# Fitting a minibinder to a helical face of a hemerythrin domain

A helical protein surface that mixes hydrocarbon with charge poses an awkward chemical problem. A binder gains by shielding nonpolar side chains from water, but pays for each polar group it buries without a partner. The target here, a hemerythrin domain-containing protein from an unclassified Phycicoccus, offered such a surface, with valines, leucines and a methionine lying among glutamates and an arginine.

Target sequence: MTRKPEGSSVLCGLHPDDVVRVLVEQHDLLRGAFALVRESTGTARAQAFSDLAHLLTLHESLEEQVLRPVTVEIGEVDVARARLSEELRAQAVLARLMDLDADSDEFDLALGQLEASVLDHAGMEEAEELPAVLAAVDEDVRRELGRAVRMARTVSS

Starting minibinder, 93 residues: PRDEGDNPFRQSAAGRREYIRKVGEGYRELPTKLAKRALIRVLVKYIQDNYSAATFQRLSGQIDEIVRLAAESRDFRDVDRRLAALLRELLRI

Here is the predicted structure of the unmutated complex.
């Protein structure tokens, strides 16, 4: 199984509907969402955090329901288990943050912990899980999975 | 009793109906069993997260049967029909 380098080369030549591209693009959205919380205060920060929490929870649900079963199916069971463990830990930190005053020092520390954990997790997906999927799963199938992810992400209130 | 404060991101009734319509439309366009199974798993998680525990319990028989049939890699015509019925039921809520 051929592994691709991480970063921009993972996205090279991928159709916009490719599930690998869709998920990596969501990692960029998360980076921006964390930055917005860090840069905001007061009511704006609370709103930015609410938006981040929604985005992260949805993103991890999509990984768990769409990507992870594929990772298991292609034989990368240990990779799948590690990624799920990371997601569970991130959700625990997220839940703790929801109980904290967004302007408190405790929030700042827990937010930094969450951000480091989420970005490290995204890095491991891009380094190990996504290249394995790219190598083992046909492009047409990946594009159909990406359409499923986009459809699930199209949520309105 | 588990949906009280368990999911702070539960959508409004209008948001849920819009999602269900879009899932139904997209599902019909998916040509492979793999993609259909993926969307079914996403839908089940969505129902767990966005509907009351009582609603999920009431629908659990239908949901379990759809999941079982999809996992068994059978002809998806029966899966498709049962999923359409589930989606219609969800739109009435």
């Amino acid at each position: 199984m051929t592994r691709k380098p991480e970063g921009s080369s993972v996205l090279c030549g991928l159709h916009p509907d490719d599930v690998v591209r869709v998920l990596v693009e969501q990692h960029d959205l998360l980076r921006g969402a964390f930055a917005l919380v860090r840069e905001s205060t007061g009511t704006a920060r609370a709103q930015a955090f609410s938006d981040l929490a929604h985005l992260l929870t949805l993103h991890e649900s999509l990984e768990e329901q769409v990507l992870r079963p594929v990772t298991v199916e292609i034989g990368e069971v240990d990779v799948a288990r590690a990624r799920l463990s990371e997601e569970l830990r991130a959700q625990a930190v997220l839940a703790r943050l929801m109980d904290l005053d967004a302007d408190s020092d405790e929030f700042d520390l827990a937010l930094g912990q969450l951000e480091a954990s989420v970005l490290d997790h995204a890095g491991m997906e891009e380094a190990e899980e996504l290249p394995a999927v790219l190598a083992a799963v046909d492009e047409d199938v990946r594009r159909e999975l990406g359409r499923a992810v986009r459809m699930a992400r199209t949520v309105s209130s | 009793p588990r949906d009280e404060g368990d999911n702070p991101f539960r959508q409004s009734a209008a948001g849920r109906r819009e999602y269900i319509r879009k899932v139904g439309e997209g599902y019909r366009e998916l040509p492979t069993k793999l993609a259909k199974r993926a969307l079914i798993r996403v839908l089940v998680k969505y129902i767990q997260d966005n509907y009351s525990a009582a609603t999920f319990q009431r629908l659990s028989g239908q949901i379990d049967e759809i999941v079982r049939l999809a996992a068994e890699s059978r002809d998806f015509r029966d899966v498709d029909r049962r999923l359409a019925a589930l989606l219609r039921e969800l739109l009435r809520i």

At the start, binder Tyr19 on helix 1 lay against target Ala152 and Val155, the following loop met target Glu144, and helix 2 reached target Gln65, Val66, Pro69 and Ala148. Each mutant was made from the best design so far, called the current lead. All structures and outcomes here were computed, not measured. Changes always refer to binder residues.

## 1. p.Tyr19Phe

This change removed the hydroxyl from the ring resting on target Ala152 and Val155. According to the model, it likely enhanced binding by a large margin, and the mutant became the current lead.

Phe19 kept both partners, while binder Leu39 reached target Met151 and the backbone of binder Thr32 gained a hydrogen bond to target Glu144. In this pose, a less polar ring may have let the interface settle more closely.

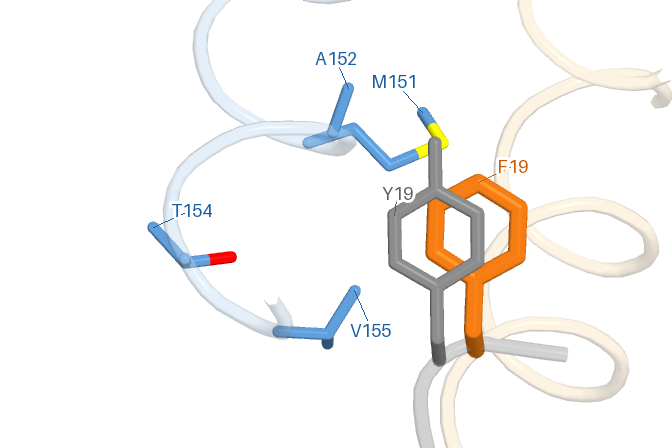
The p.Tyr19Phe change, with the old side chain in gray, the new one in orange, and target Met151, Ala152, Thr154 and Val155 in blue. Dashes in these pictures mark polar contacts in a single prediction; the text follows the consensus of the predictions, so the two can differ.

## 2. p.Gln11Tyr + p.Ala35Val

Binder Gln11, in a loop, hydrogen-bonded to the backbone of target Val155, and Ala35 on helix 2 touched target Glu144. Against the target, this form was predicted to perform far worse than the current lead.

Tyr11 kept the hydrogen bond, and both larger residues added packing. However, the binder's Thr32 backbone bond disappeared, as did its loop contacts with target Ala53 and Met98. The added bulk may have disturbed the fit elsewhere, though neither change could be blamed alone.

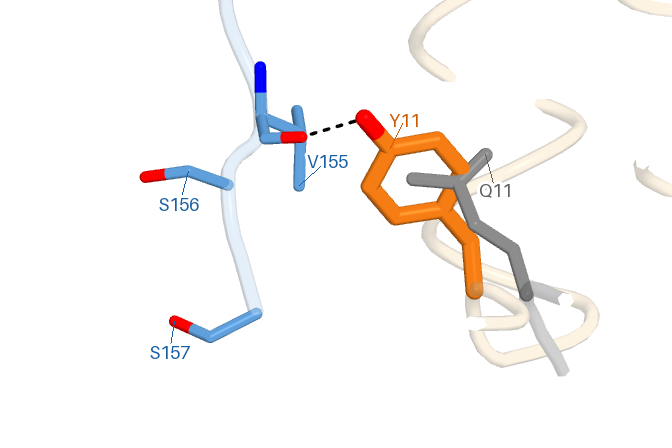
The p.Gln11Tyr change beside target Val155, Ser156 and Ser157.

## 3. p.Gly24Ala

Gly24, in binder helix 1, had no lasting contact with the target. The computed comparison put the alanine mutant far behind the current lead.

Ala24 found no partner either, and the backbone bond from binder Thr32 to target Glu144 was lost. The contacts hardly explained so large a drop; perhaps the methyl group crowded the binder's own fold.

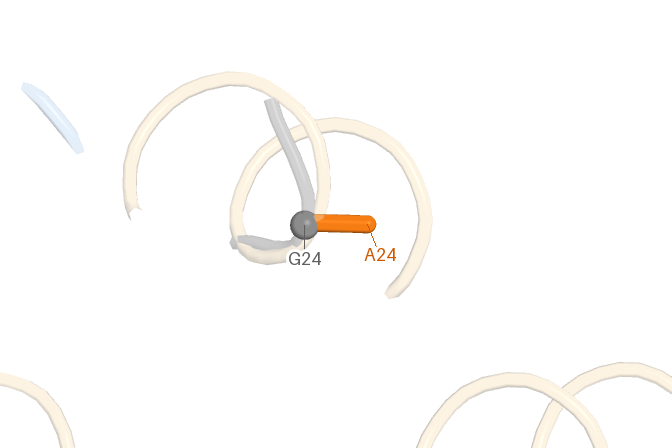
The p.Gly24Ala change, with the old binder overlaid on the new pose and no target residue near enough to draw.

## 4. p.Leu34Ala

Leu34, on binder helix 2, leaned against target Val70. With alanine there, predicted affinity fell sharply.

The model could no longer place the binder reliably. Since this was a single change, it suggested that position 34 needed more reach or nonpolar surface than a methyl group offers.

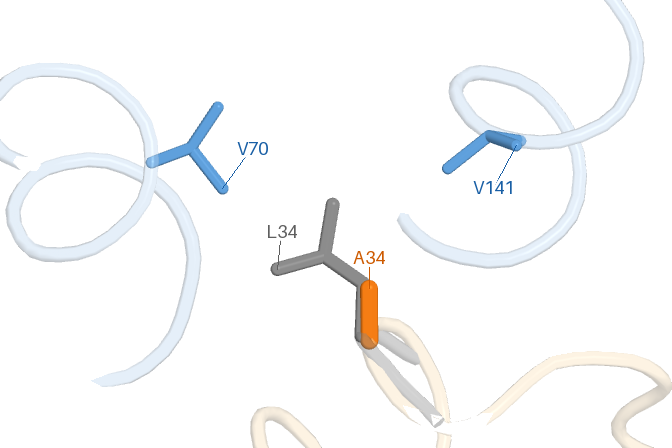
The p.Leu34Ala change, overlaid on the earlier pose near target Val70 and Val141.

## 5. p.Gln11Ala + p.Leu34Val

This mutant shortened both the glutamine bonded to the backbone of target Val155 and the leucine touching target Val70. The predicted outcome was a less stable complex, so the current lead stayed.

Ala11 lost the hydrogen bond, and Val34 met target Val141 and Leu145 instead of Val70. Either the missing bond or the shorter side chain could have caused the decline.

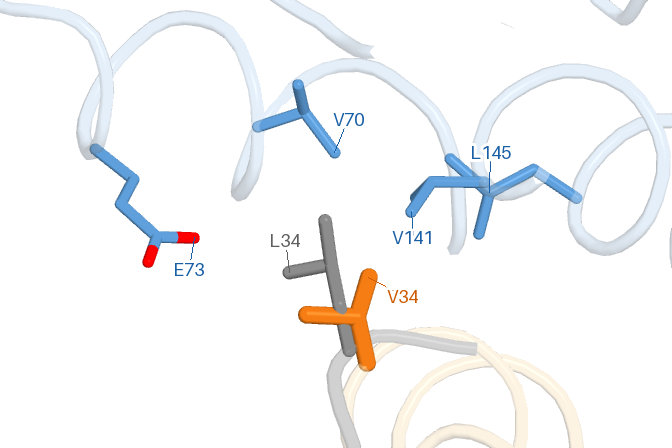
The p.Leu34Val change among target Val70, Glu73, Val141 and Leu145.

## 6. p.Val23Phe + p.Glu29Gln + p.Leu34Arg

On binder helix 1, Val23 grazed target Met151 and Glu29 had no steady partner; binder Leu34 still touched target Val70. The model indicated that the trio likely enhanced binding greatly, and all three changes were carried forward.

The pose shifted. Arg34 lay along target Val141, Glu144 and Leu145 and formed a salt bridge with Glu144, while Gln29 met target Met151 and Phe23 brushed target Val155. Binder Phe19 traded target Ala152 for Ser156, binder Phe9 moved from target His54 to Leu94 and Met98, and binder Gln11 lost its hydrogen bond. Arginine plausibly suited this patch because its hydrocarbon stem can cover nonpolar residues while its tip pairs with a carboxylate, but its share of the gain was not isolated.

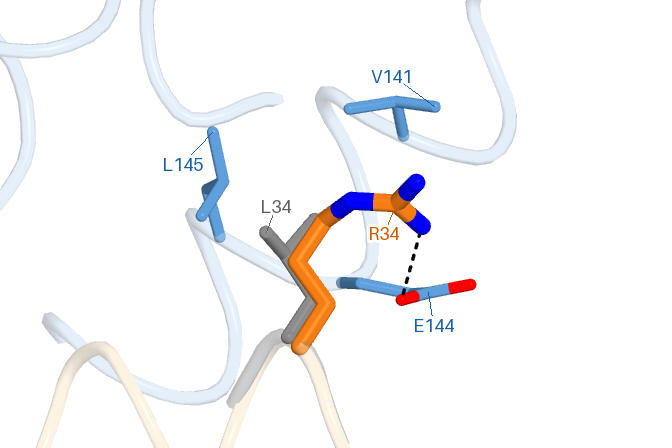
The p.Leu34Arg change near target Val141, Glu144 and Leu145, with the old binder overlaid on the new pose.

## 7. p.Gln48Arg

Gln48, farther along binder helix 2, made no persistent target contact. The arginine form was predicted to perform on a par with the current lead and was not kept.

Arg48 also stayed clear of the target, so its charge presumably had nothing there to pair with.

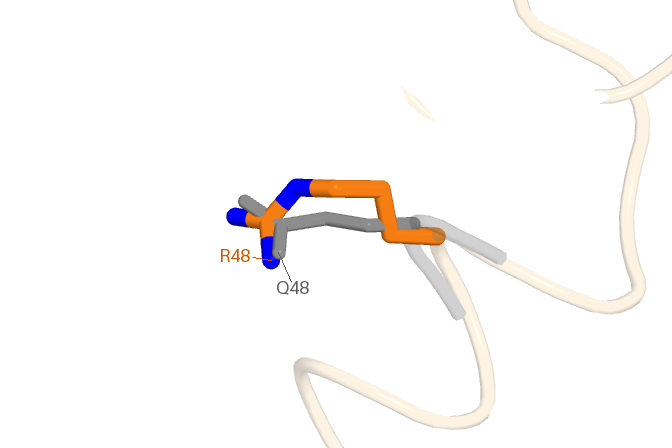
The p.Gln48Arg change, with no target residue close enough to show.

## 8. p.Phe19Tyr

This change restored the hydroxyl to a ring that now rested on target Val155 and Ser156. The computed comparison came out about even, and the current lead was retained.

Tyr19 held the same partners, and binder Phe23 settled onto target Val155. The hydroxyl disfavored in mutant 1 was now tolerated, possibly because the ring had left target Ala152. A preference found in one pose need not survive in another.

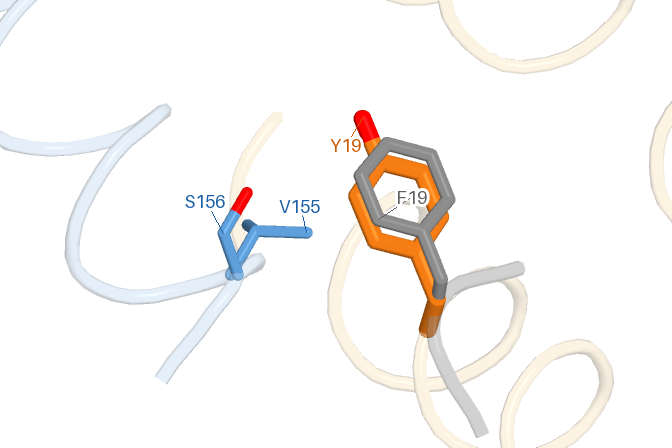
The p.Phe19Tyr change beside target Val155 and Ser156.

## 9. p.Phe19Asn + p.Arg34Ala + p.Arg41Thr

Binder Phe19 covered target Val155 and Ser156, Arg34 paired with target Glu144, and Arg41 on helix 2 hydrogen-bonded to the backbone of target Gln65. Under these changes, modelled affinity dropped steeply.

No dependable pose emerged. Losing a ring, a salt bridge and a long hydrogen-bond donor together probably removed too much, although their separate costs remained unknown.

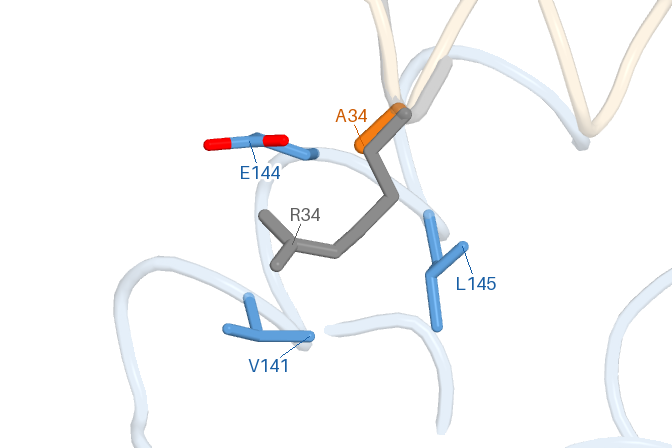
The p.Arg34Ala change, overlaid on the earlier pose near target Val141, Glu144 and Leu145.

## 10. p.Pro31Gln

Pro31, in the loop between binder helices 1 and 2, had no stable target contact in the current lead. The change left the predicted stability of the complex about the same and was not adopted.

In a shifted pose, the Gln31 backbone bonded to target Glu144, and binder Gln11 to the backbones of target Val155 and Ser156. Meanwhile binder Lys22 lost its bond to target Ser157, and binder Phe19 left target Ser156. Gains and losses apparently cancelled.

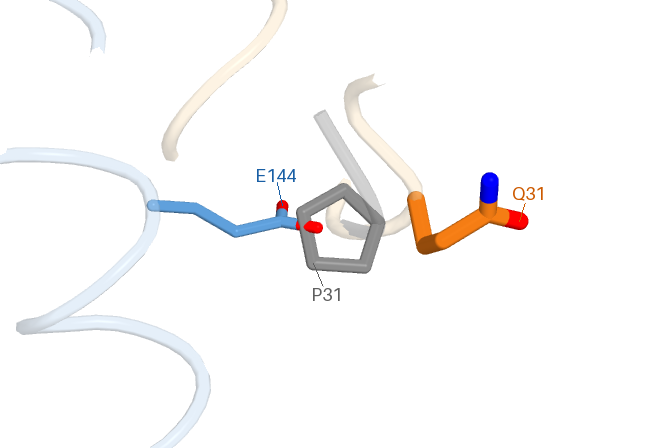
The p.Pro31Gln change near target Glu144, with the old binder overlaid on the new pose.

## 11. p.Pro8Glu + p.Phe19Met + p.Phe23Leu

Binder loop residue Pro8 skimmed target Ala95 and Met98, Phe19 lay on target Val155 and Ser156, and Phe23 just reached that valine. By the model's account, the combination likely diminished binding severely.

The binder's position became uncertain. Flexible aliphatic chains may have replaced the two broad rings poorly, but the new charge in the loop could also have mattered.

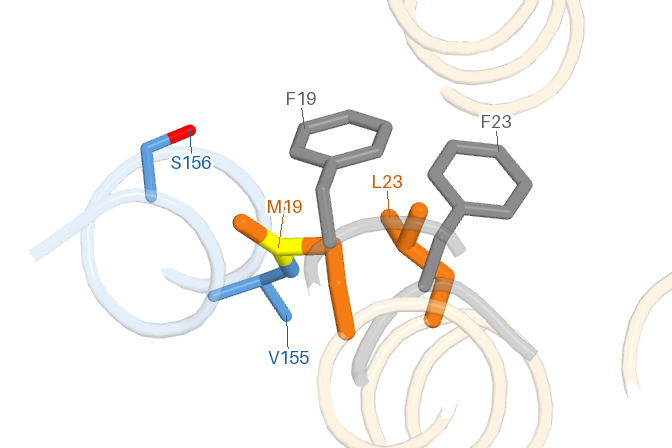
The p.Phe19Met and p.Phe23Leu changes beside target Val155 and Ser156.

## 12. p.Phe19Leu + p.Ala38Asp

Here the ring over target Val155 and Ser156 was changed along with binder Ala38, which sat on helix 2 against target Val66. This form performed far worse than the current lead in the prediction.

There was no trustworthy pose to inspect. Pressing a carboxylate against valine would be costly, because it sheds water without gaining a partner, though the loss of the ring offered another explanation.

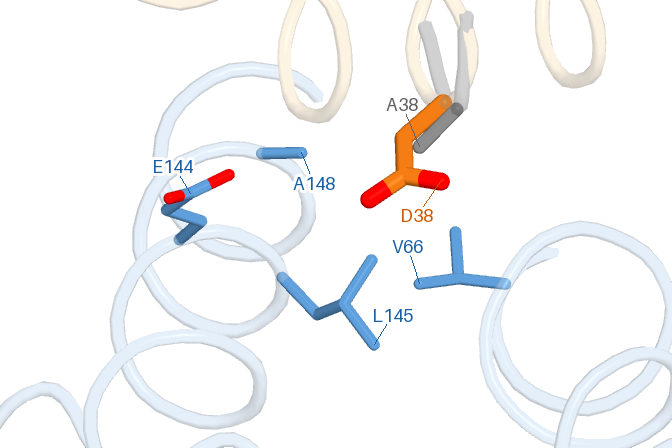
The p.Ala38Asp change, overlaid on the earlier pose among target Val66, Glu144, Leu145 and Ala148.

## 13. p.Phe19Tyr + p.Ala35Glu

Binder Phe19 contacted target Val155 and Ser156, while Ala35 only grazed target Glu144 and Ala148. The computed comparison favored this mutant, which became the current lead.

Tyr19 kept the ring's contacts. Glu35 lay against target Glu144 and Arg147 and formed a salt bridge with the arginine, although binder Thr32 lost a hydrogen bond to Glu144. Because p.Phe19Tyr alone had been neutral in the same background, the glutamate and its new charge pair probably supplied the gain.

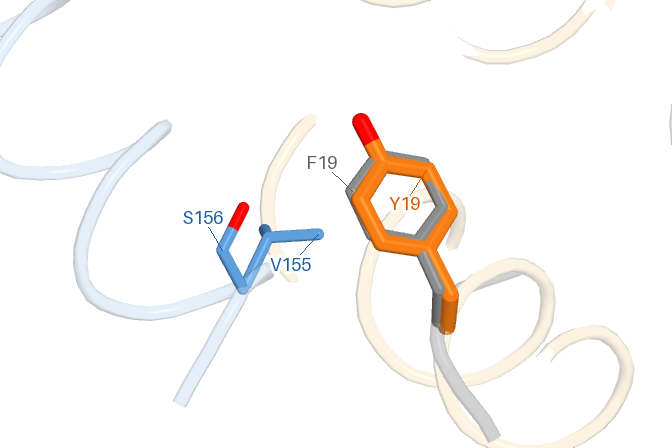
The p.Phe19Tyr change with target Val155 and Ser156.

## 14. p.Lys22Gln + p.Arg34Gln + p.Val42Ala

Lys22, on binder helix 1, touched target Val155 and bonded to the backbone of target Ser157. On helix 2, Arg34 bridged to target Glu144, and Val42 met target Leu62 and Ala152. With all three replaced, expected affinity went down markedly.

The model settled on no convincing arrangement. Two positive charges and some nonpolar bulk were gone, and any of those losses might have been responsible.

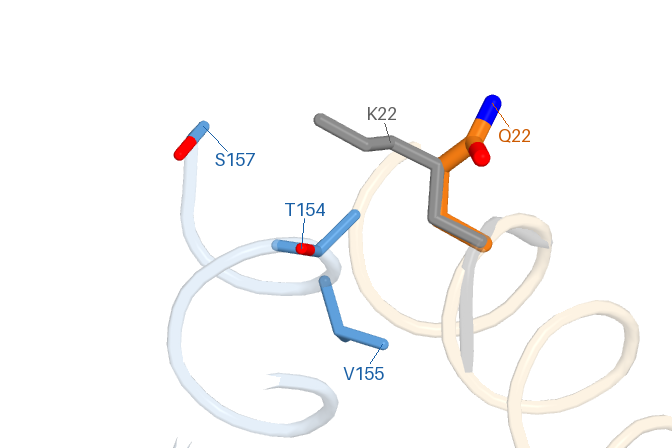
The p.Lys22Gln change, overlaid on the earlier pose near target Thr154, Val155 and Ser157.

## 15. p.Phe23Met + p.Arg41Ser

Binder Phe23 rested on target Val155, while Arg41 bonded to the backbone of target Gln65 and touched target Pro69. The modelled complex was about as stable as before, and neither change was kept.

Met23 preserved the valine contact, whereas Ser41 only brushed target Gln65. The arginine's hydrogen bond therefore seemed dispensable in this setting.

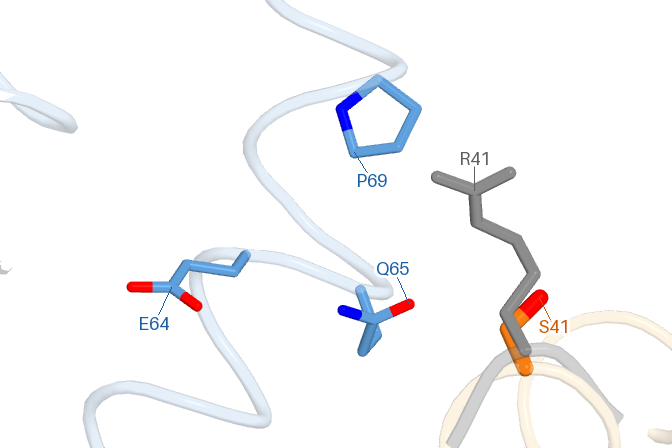
The p.Arg41Ser change near target Glu64, Gln65 and Pro69.

## 16. p.Lys22Arg

This change kept the positive charge on the residue that contacted target Val155 and the Ser157 backbone. From what the model said, it likely had little effect on binding, so lysine stayed.

Arg22 reproduced both interactions, suggesting that either long, basic side chain could serve.

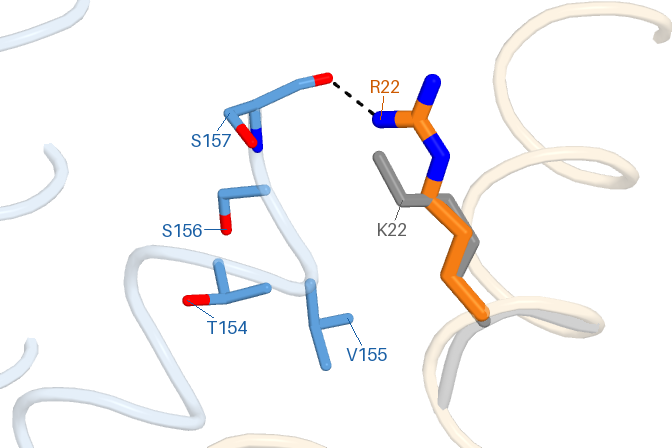
The p.Lys22Arg change beside target Thr154, Val155, Ser156 and Ser157.

## 17. p.Lys22Arg + p.Lys45Arg

The same change beside target Val155 was paired with one at binder Lys45, which lay on helix 2 against target Gln65. This form was predicted to match the current lead and was not carried forward.

Arg22 behaved as before, while Arg45 added contact with target Ser61 and a salt bridge to target Glu64. That bridge brought no evident benefit, perhaps because pairing the charges only repaid the cost of taking them from water.

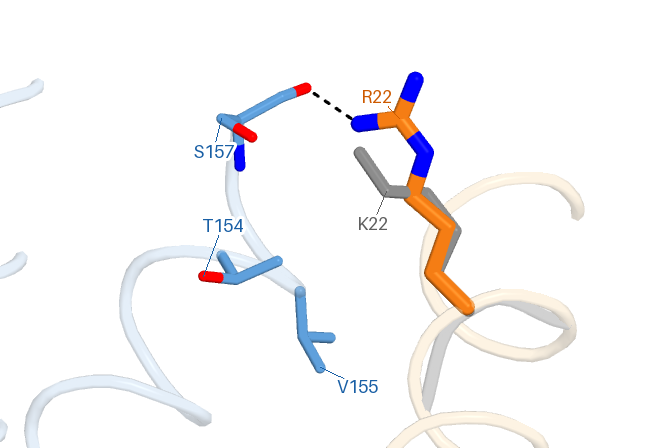
The p.Lys22Arg change with target Thr154, Val155 and Ser157.

## 18. p.Leu30Val + p.Glu35Asp + p.Arg41His

Binder loop residue Leu30 covered target Met151, Glu35 paired with target Arg147, and Arg41 met target Gln65 and Pro69. The calculation placed this mutant far below the current lead.

It yielded no reliable pose. All three side chains lost reach. Since serine had been tolerated at position 41, shortening at 30 or 35 seemed the likelier cause, although a poor fit for histidine could not be excluded.

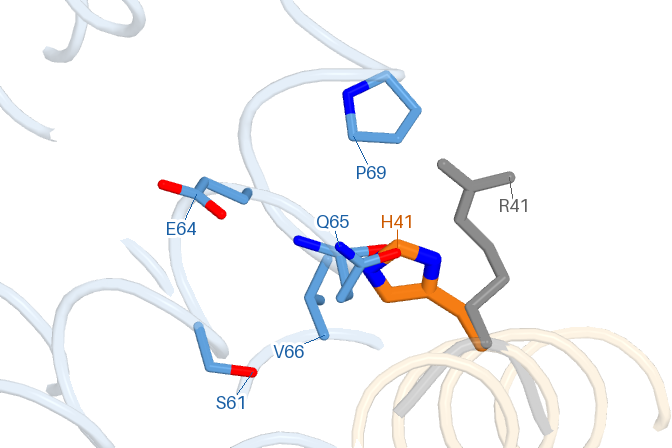
The p.Arg41His change, overlaid on the earlier pose among target Ser61, Glu64, Gln65, Val66 and Pro69.

## The final design and what the target favored

The best design overall was mutant 13, predicted to bind far better than the start, with a confidently modelled interface. It carried p.Val23Phe + p.Glu29Gln + p.Leu34Arg + p.Ala35Glu, position 19 having returned to tyrosine.

Final sequence: PRDEGDNPFRQSAAGRREYIRKFGEGYRQLPTKREKRALIRVLVKYIQDNYSAATFQRLSGQIDEIVRLAAESRDFRDVDRRLAALLRELLRI

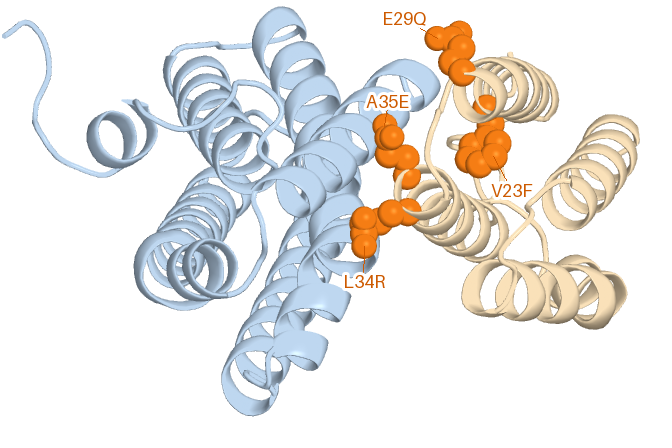
The whole final complex, with the target in pale blue, the binder in pale orange and side chains that differ from the start as orange spheres.

The predictions favored long, complementary charged side chains on binder helix 2: arginine at 34, covering target Val141 and Leu145 while pairing with Glu144, and glutamate at 35, reaching target Arg147. Around target Val155, they favored an aromatic ring at binder position 19, with phenylalanine and tyrosine equivalent in the later pose. They accepted lysine or arginine at 22 and phenylalanine or methionine at 23.

Between and beside these patches, binder Gln29, Leu30 and Leu39 covered target Met151, binder Ala38 met target Val66, and binder Val42 met target Leu62 and Ala152. Uncharged side chains seemed appropriate there, though none of these positions was tested alone. Arginine at binder positions 41, 45 or 48 showed no clear advantage.

The predictions argued most directly against alanine at binder position 34 or in place of Gly24. With less certainty, because the changes came in groups, they also disfavored removing the ring at 19, placing a charge at 38, and shortening the side chains at 30, 35 or 42.